The target is a serine-threonine/tyrosine-protein kinase catalytic domain-containing protein from the BOP clade.

Target sequence: RSCSTKTCGYMSPEYVLKGVFSVKSDVYSFGVLLLETVSGSKISSVHLKADFSSIIAYAWSLWKDGNTKDFVDSSIVGSFSLNETLRCIHIGLLCVQGSPNARPLVSSIVSFLEN

Starting binder sequence: QAFFIPPNLKYGLAFVETKNNVSIYDKNMKTLAAISKPGDKSFTAAEKLKALFKLLRLMAKIEEELDEEEPFKYRPISDKHKKWFAKIEKLAQ

Folding the sequences together gives this model.
Amino acid sequence: RSCSTKTCGYMSPEYVLKGVFSVKSDVYSFGVLLLETVSGSKISSVHLKADFSSIIAYAWSLWKDGNTKDFVDSSIVGSFSLNETLRCIHIGLLCVQGSPNARPLVSSIVSFLEN
Amino acid sequence: QAFFIPPNLKYGLAFVETKNNVSIYDKNMKTLAAISKPGDKSFTAAEKLKALFKLLRLMAKIEEELDEEEPFKYRPISDKHKKWFAKIEKLAQ
């Protein structure tokens, strides 16, 4: 088992630190990819090294401050409503929680995004 | 160079990062999705997000097949996982 800085961002904490995984590990990896995708070029300009701990903290601070436009890729803004975009960011943040039990089930994610 | 995220071999996915994309493979080494990284102009972030919604629905189908306790069960990394990774690494190149 080896980890590079590029791949470690997608690996769940329990995999990296304890060498264990679960279905919730896939939820974590999905959450990372979701946040990265919504941010697109914006995340590259803020965090060139792909240190995802910093990206999570950055997304969370922007969410709390109401400054989500600074996080969101311009193509997302043009293609999705603000409400849809906020749901994606919120779900992404829930998925990347450190505790696997705190992460939502996939069925809950689908229900949340479709409503 | 390929980078690996371990799958749950029975019900999980491998998230494999290469230079240009993140490819998602199922337990049978079949590609379910490929999401271009920011340096790839082939797809917009919006198009990539729509692909993630399709991946999410596939993940939901996998979850439906699991016992209710399965999402809370932890599994160690095994030699079978390492062999599976080696095969996926070759496919991702």

All structures here are modeled, and every effect on binding is an estimate that no experiment has tested.

Is the binder variant F3->N/Y74->E/I77->P a gain or a loss for predicted binding? Seemingly neither, so the starting design remains the current lead. In a binder loop, E74 trades packing on target S22 and P100 for a salt bridge with target K18. P77, lacking an amide hydrogen, loses the backbone hydrogen bond to target G19, while N3 gives up only a faint contact. Gains and losses may cancel.

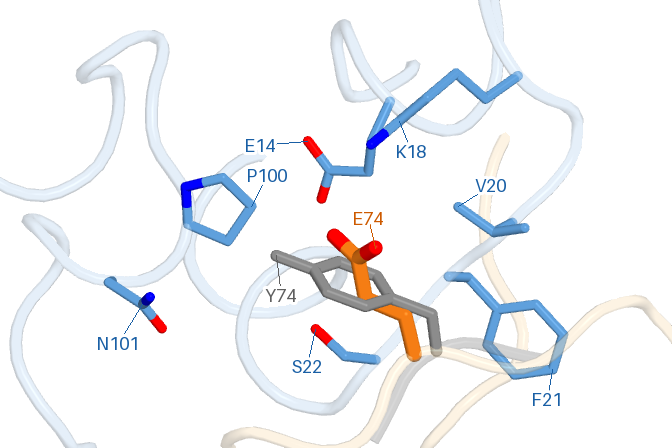
Y74->E near target K18, V20, S22 and P100, with the old side chain gray, the new one orange and target residues blue. In every panel, a dashed line is a polar contact in that particular model; only those that persist from model to model count as bonds in the text.

Which direction does modeled binding move with E17->A/A45->S/R75->K? Upward, and this design becomes the current lead. In the binder's first helix, S45 keeps alanine's contacts with target D73, S75 and I76 and adds a hydrogen bond to the backbone of target T37. A17 drops its contacts with target K6, T7 and Y10, and K75 holds target F21 as arginine did. The small hydroxyl is a plausible contributor, though its effect is not isolated.

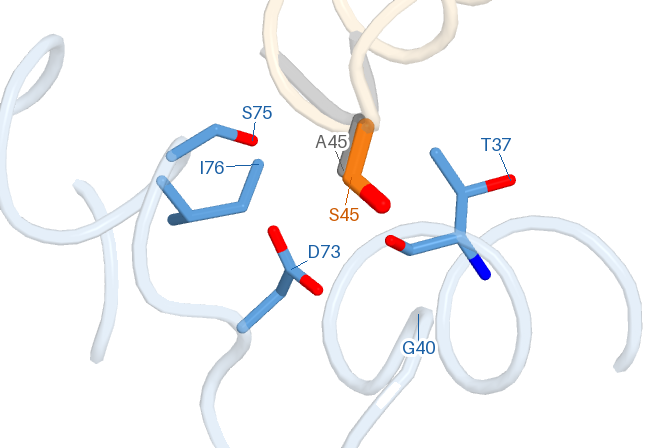
A45->S beside target T37, D73, S75 and I76.

Would you expect N8->F/P76->K to loosen the binder's hold? No, it is predicted to tighten it, and both substitutions are carried forward. On the binder's first strand, N8 meets only target D26, whereas F8 lies against target D26, S29 and F30. Covering this partly nonpolar helix surface with a ring may outweigh the backbone hydrogen bond lost to D26. Binder position 76 only grazes the target before and after.

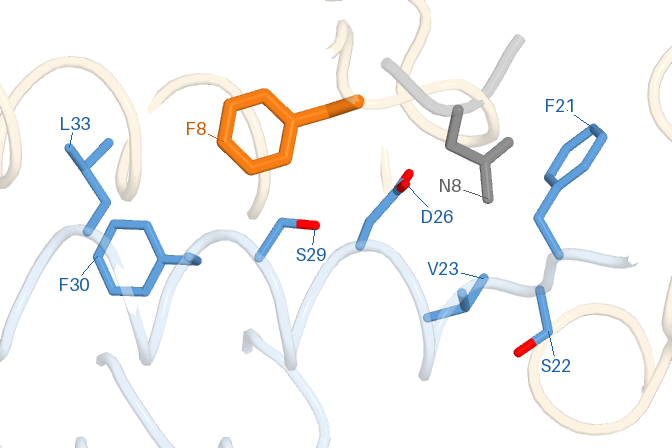
N8->F with target D26, S29 and F30.

Does F15->I/A46->L/E63->A come out as a modeled gain or loss? Seemingly a loss, so it is set aside. Binder A63 cannot make the glutamate's hydrogen bonds to target V106 and S107, and I15 scarcely reaches target L33, where phenylalanine rested. Binder L46 stays on target S75 but exchanges I76 for S79. The lost bonds and thinner packing could both matter.

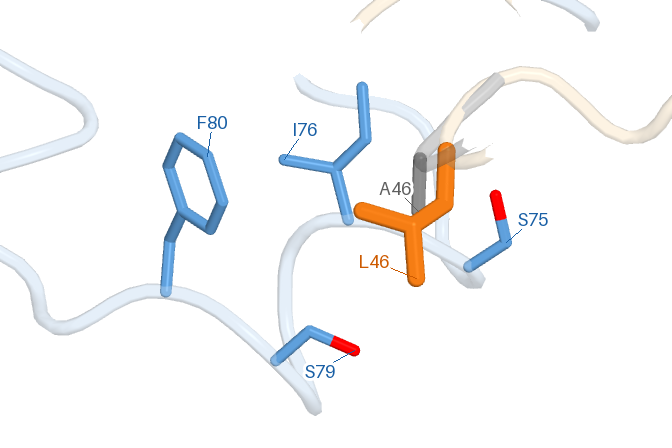
A46->L near target S75, I76 and S79.

Where does P7->D/K76->P take predicted binding? Downward, and the current lead stays. Both binder positions merely skim the target with either residue, so their contacts explain little, although binder L55 leaves target F30. Aspartate near target D26 may be electrostatically unwelcome, and restoring proline at 76 may constrain the binder's loop.

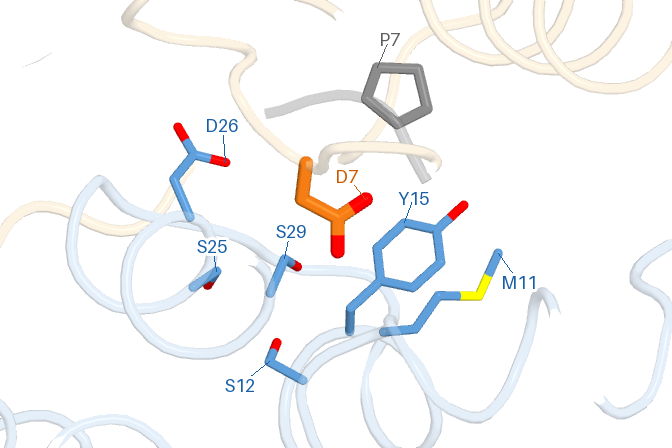
P7->D near target D26 and S29, with the old binder laid onto the new pose.

Should Y11->K/L49->K weaken the modeled grip? Yes, greatly, and neither substitution is kept. Binder Y11 lies against target V23, D26 and V106, while K11 finds no lasting contact. In the first helix, L49 sits among target V38, I76, F80 and C88. K49 retains only F80 of these, turning to a salt bridge with target E84 and a hydrogen bond to the S79 backbone. Those polar gains apparently cannot repay the lost hydrophobic packing.

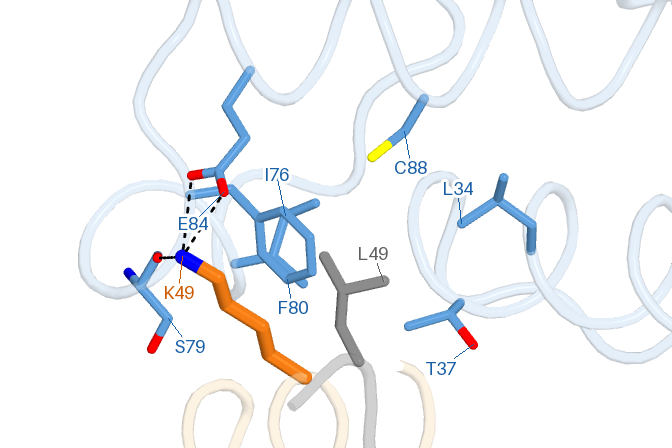
L49->K among target I76, S79, F80, E84 and C88.

Would you call K82->E/F85->L a gain or a loss for computed binding? Seemingly a wash, leaving the current lead in place. Both positions lie in the binder's second helix. Position 82 has no steady target contact with either charge, and L85 loses only a light touch on target M11, so little is at stake.

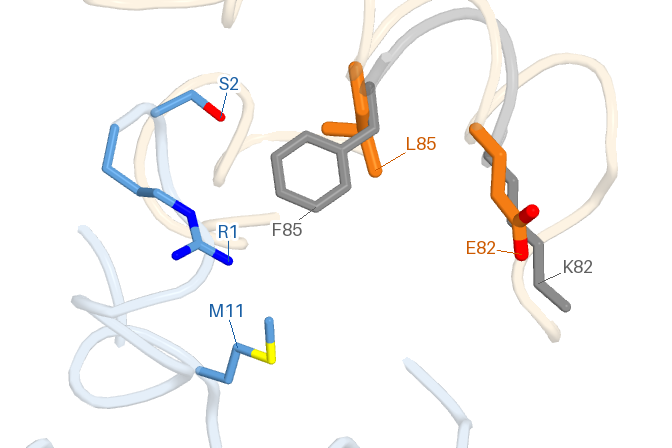
F85->L and K82->E with target R1, S2 and M11.

Which way does predicted binding go with L56->H/K82->R? It stays about flat, and the design is not adopted. Binder L56 packs against target F30, I109 and V110. H56 keeps F30 and I109, swaps V110 for V106, and hydrogen-bonds to the target backbone at V106 and I109. Satisfying its polar ring may offset the cost of burying it. Binder R82 only brushes target R1.

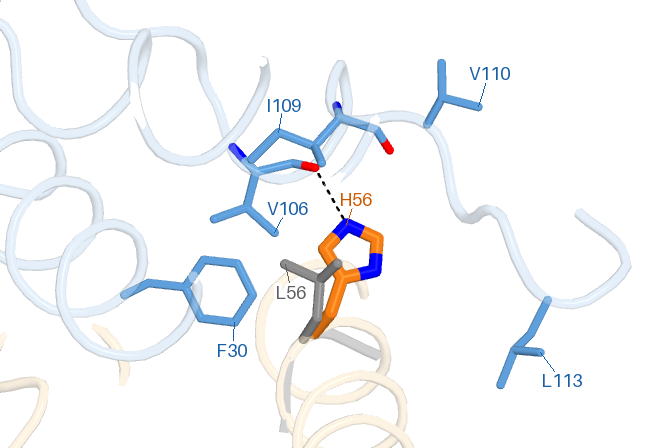
L56->H among target F30, V106, I109 and V110.

Is F3->N/P6->V likely to loosen the hold? No, the modeled hold tightens, making this the current lead. Binder N3 gives up target L33, but binder F4 and V6 now cover it. Position 6 keeps target Y10 while leaving T7 and M11, and binder I5 gains a backbone hydrogen bond with target K6. Valine favors strands more than proline does, which may help this segment settle. F3->N also appears in an earlier neutral design, hinting at V6 without isolating it.

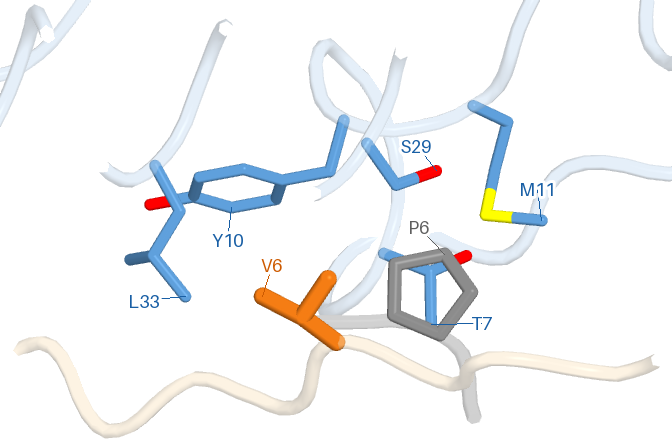
P6->V beside target T7, Y10, M11 and L33.

Is V6->P/L49->S/A60->I a predicted gain or loss? Seemingly a large loss, and it is discarded. Binder S49 reaches target F80 but no longer I76 or C88, probably leaving that hydrophobic site underfilled. With proline back at binder position 6, the strand loses its backbone bond to target K6, and positions 4 and 6 leave target L33. Binder I60 adds packing on target V106, S107 and V110, which does not rescue the design.

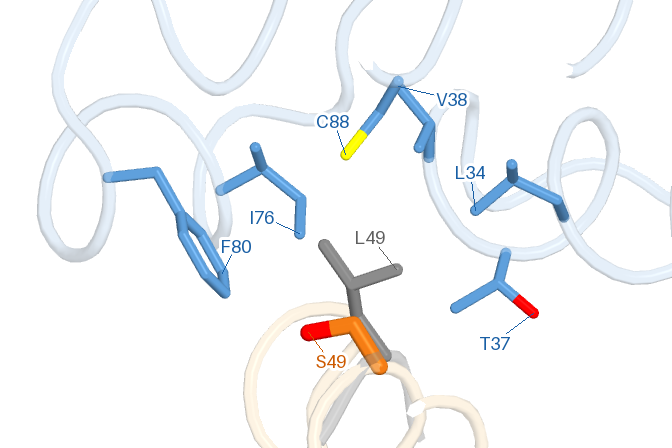
L49->S among target I76, F80 and C88.

How does modeled binding move with P7->Y/K75->Y? Hardly at all, so the current lead stands. Binder Y7 keeps target T7 but loses M11. Binder Y75 preserves the packing and backbone hydrogen bond with target F21, as lysine and arginine do. A bond between main chains needs no particular side chain, which probably explains this tolerance.

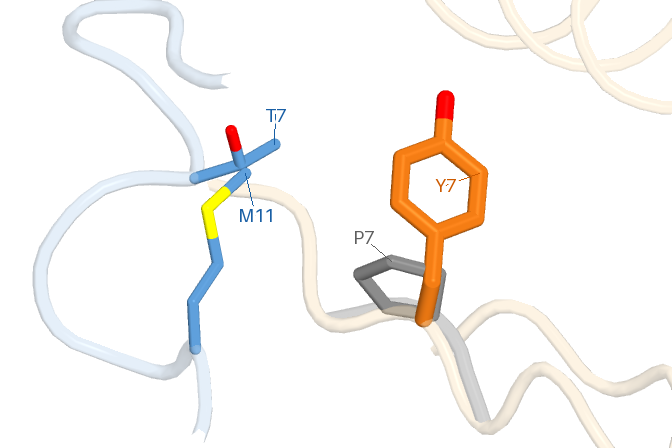
P7->Y next to target T7 and M11.

Would you expect F53->M/E70->D/F85->L to slacken the grip? No, the predicted grip is about unchanged, and the design is not kept. In the binder's first helix, F53 rests on target F80 and C88, while M53 reaches L113 instead. The flexible methionine seems to find alternative hydrophobic packing. Binder positions 70 and 85 lose only marginal contacts.

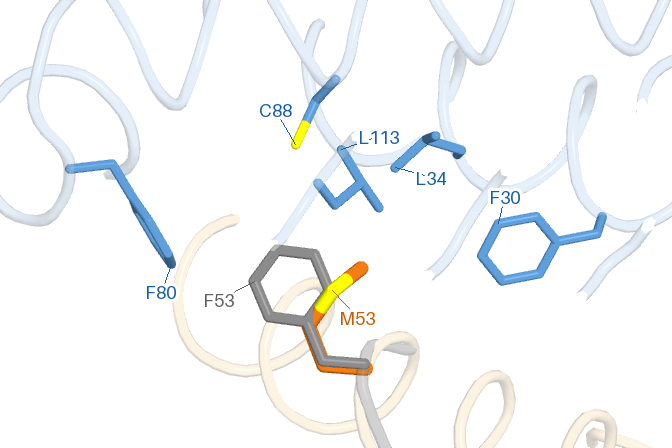
F53->M among target F80, C88 and L113.

Does L49->V/K73->S count as a gain or a loss in the model? Seemingly a loss, so the current lead holds. Binder V49 keeps target I76 and F80 and picks up T37, but loses C88. Valine is shorter than leucine and less suited to a helix, so hydrophobicity alone may not suffice here. Binder S73 loses a faint contact with target F21 and S22 and may share the blame.

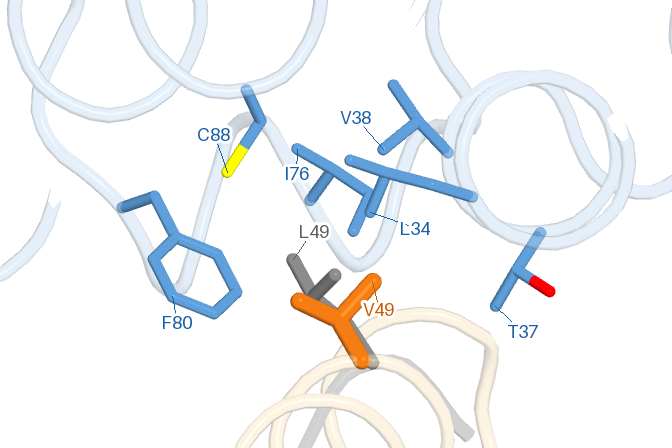
L49->V among target T37, I76, F80 and C88.

In which direction does E63->D/E89->D shift computed binding? Neither, and the current lead is retained. The shorter binder D63 loses the hydrogen bond to the backbone of target V106, while binder D89 still bonds to target S4. The bond from position 63 thus looks dispensable here, although new packing of binder Y74 on target P100 and binder A92 on target K6 may compensate.

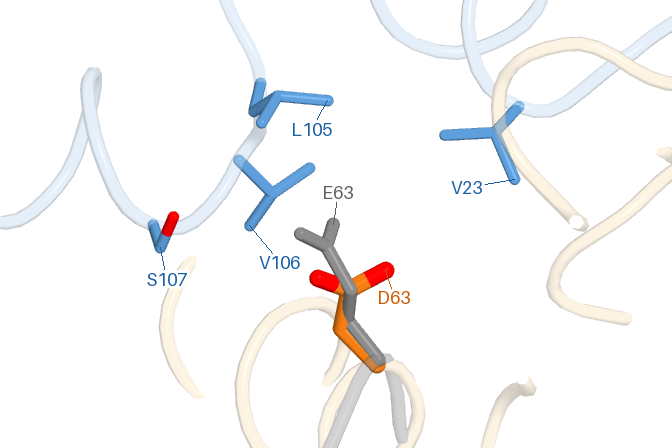
E63->D near target V106 and S107.

Might F8->G/S45->D/P71->R loosen the binder's hold? Yes, it is predicted to loosen, and the design is dropped. Binder G8 has no side chain to cover target D26, S29 and F30. Binder D45 loses serine's hydrogen bonds to target T37 and D73 and puts a negative charge beside that aspartate. Binder R71 gives up proline's packing on target V23 and L105. Any of these could contribute.

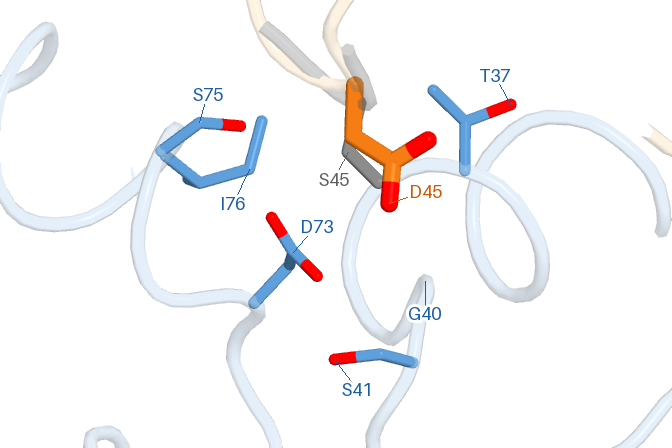
S45->D beside target T37, D73, S75 and I76.

Would you judge P7->S/S45->L/M59->H a modeled gain or loss? Seemingly a heavy loss, so none is carried forward. Binder L45 packs on target T37 and I76 but loses all of serine's hydrogen bonds, and neighboring binder A46 comes away from target S75. This suggests a site better suited to a small polar residue. However, binder S7 also leaves target T7 and M11, and H59 scarcely meets target V106, so the cause is uncertain.

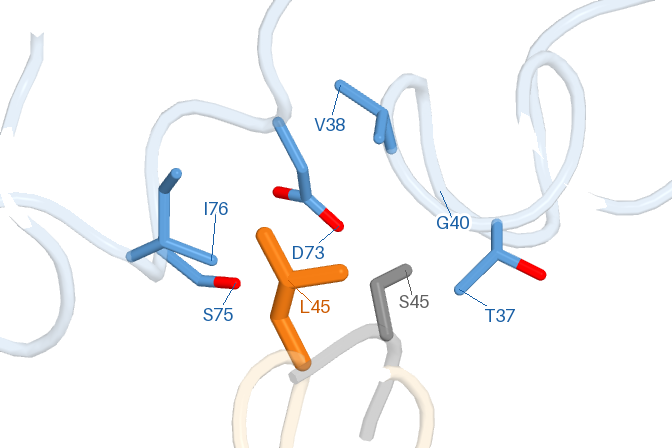
S45->L among target T37, D73, S75 and I76.

Which direction does predicted binding take with K73->S/K76->Q? Downward, and the current lead is unchanged. Both binder lysines only skim the target loop around F21, so their direct contacts hardly explain the drop. Nearby, binder P71 leaves target V23 and binder Y74 leaves target S22. Every design that removes either lysine fares worse in the predictions, hinting at a role in loop shape or charge, though neither is changed alone.

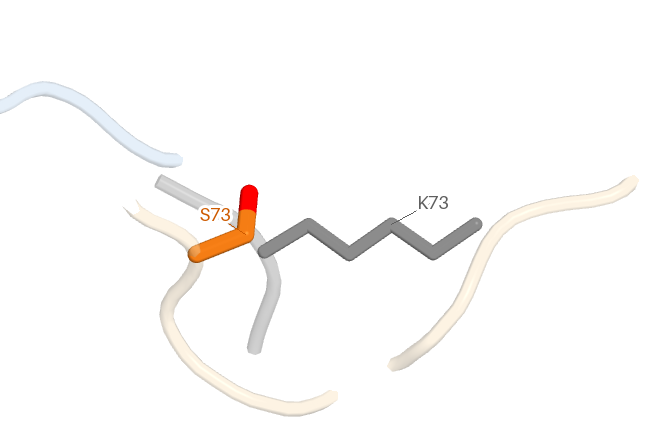
K73->S, with no target residue close enough to be drawn.

The best design overall carries F3->N/P6->V/N8->F/E17->A/A45->S/R75->K/P76->K. It is predicted to bind far better than the starting design, with a confidently modeled interface.

Final binder sequence: QANFIVPFLKYGLAFVATKNNVSIYDKNMKTLAAISKPGDKSFTSAEKLKALFKLLRLMAKIEEELDEEEPFKYKKISDKHKKWFAKIEKLAQ

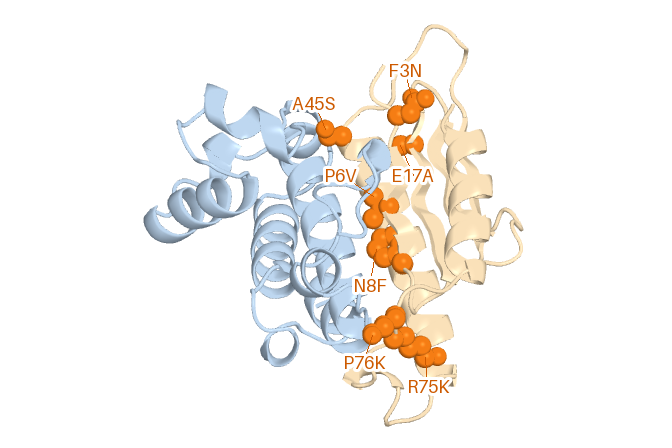
The whole final complex, with the target pale blue, the binder pale orange and the side chains that differ from the start as orange spheres.

The predictions favor a binder helix that lays hydrophobic side chains along the target's nonpolar surface. Leucine at binder position 49, against target I76, F80 and C88, has the strongest support, since designs with lysine, serine or valine there all fare worse. Binder L52, F53, L55 and L56 extend the patch over target F30, L33, L34 and I109, with methionine tolerated at 53 and histidine at 56. At binder position 45, the models favor a small hydrogen-bonding serine beside target T37 and D73 over an acidic or bulky residue.

They also favor a binder strand with valine rather than proline at 6, against target Y10 and L33, and phenylalanine at 8, against target F30, followed by tyrosine at 11, against target V23 and V106. In the binder loop along target F21, position 75 accepts varied side chains while keeping its backbone bond, and the lysines at 73 and 76 seem best retained. Because the substitutions come in groups, these preferences are inferences. The predictions argue chiefly against shrinking or charging the main hydrophobic contacts, even in exchange for a new salt bridge.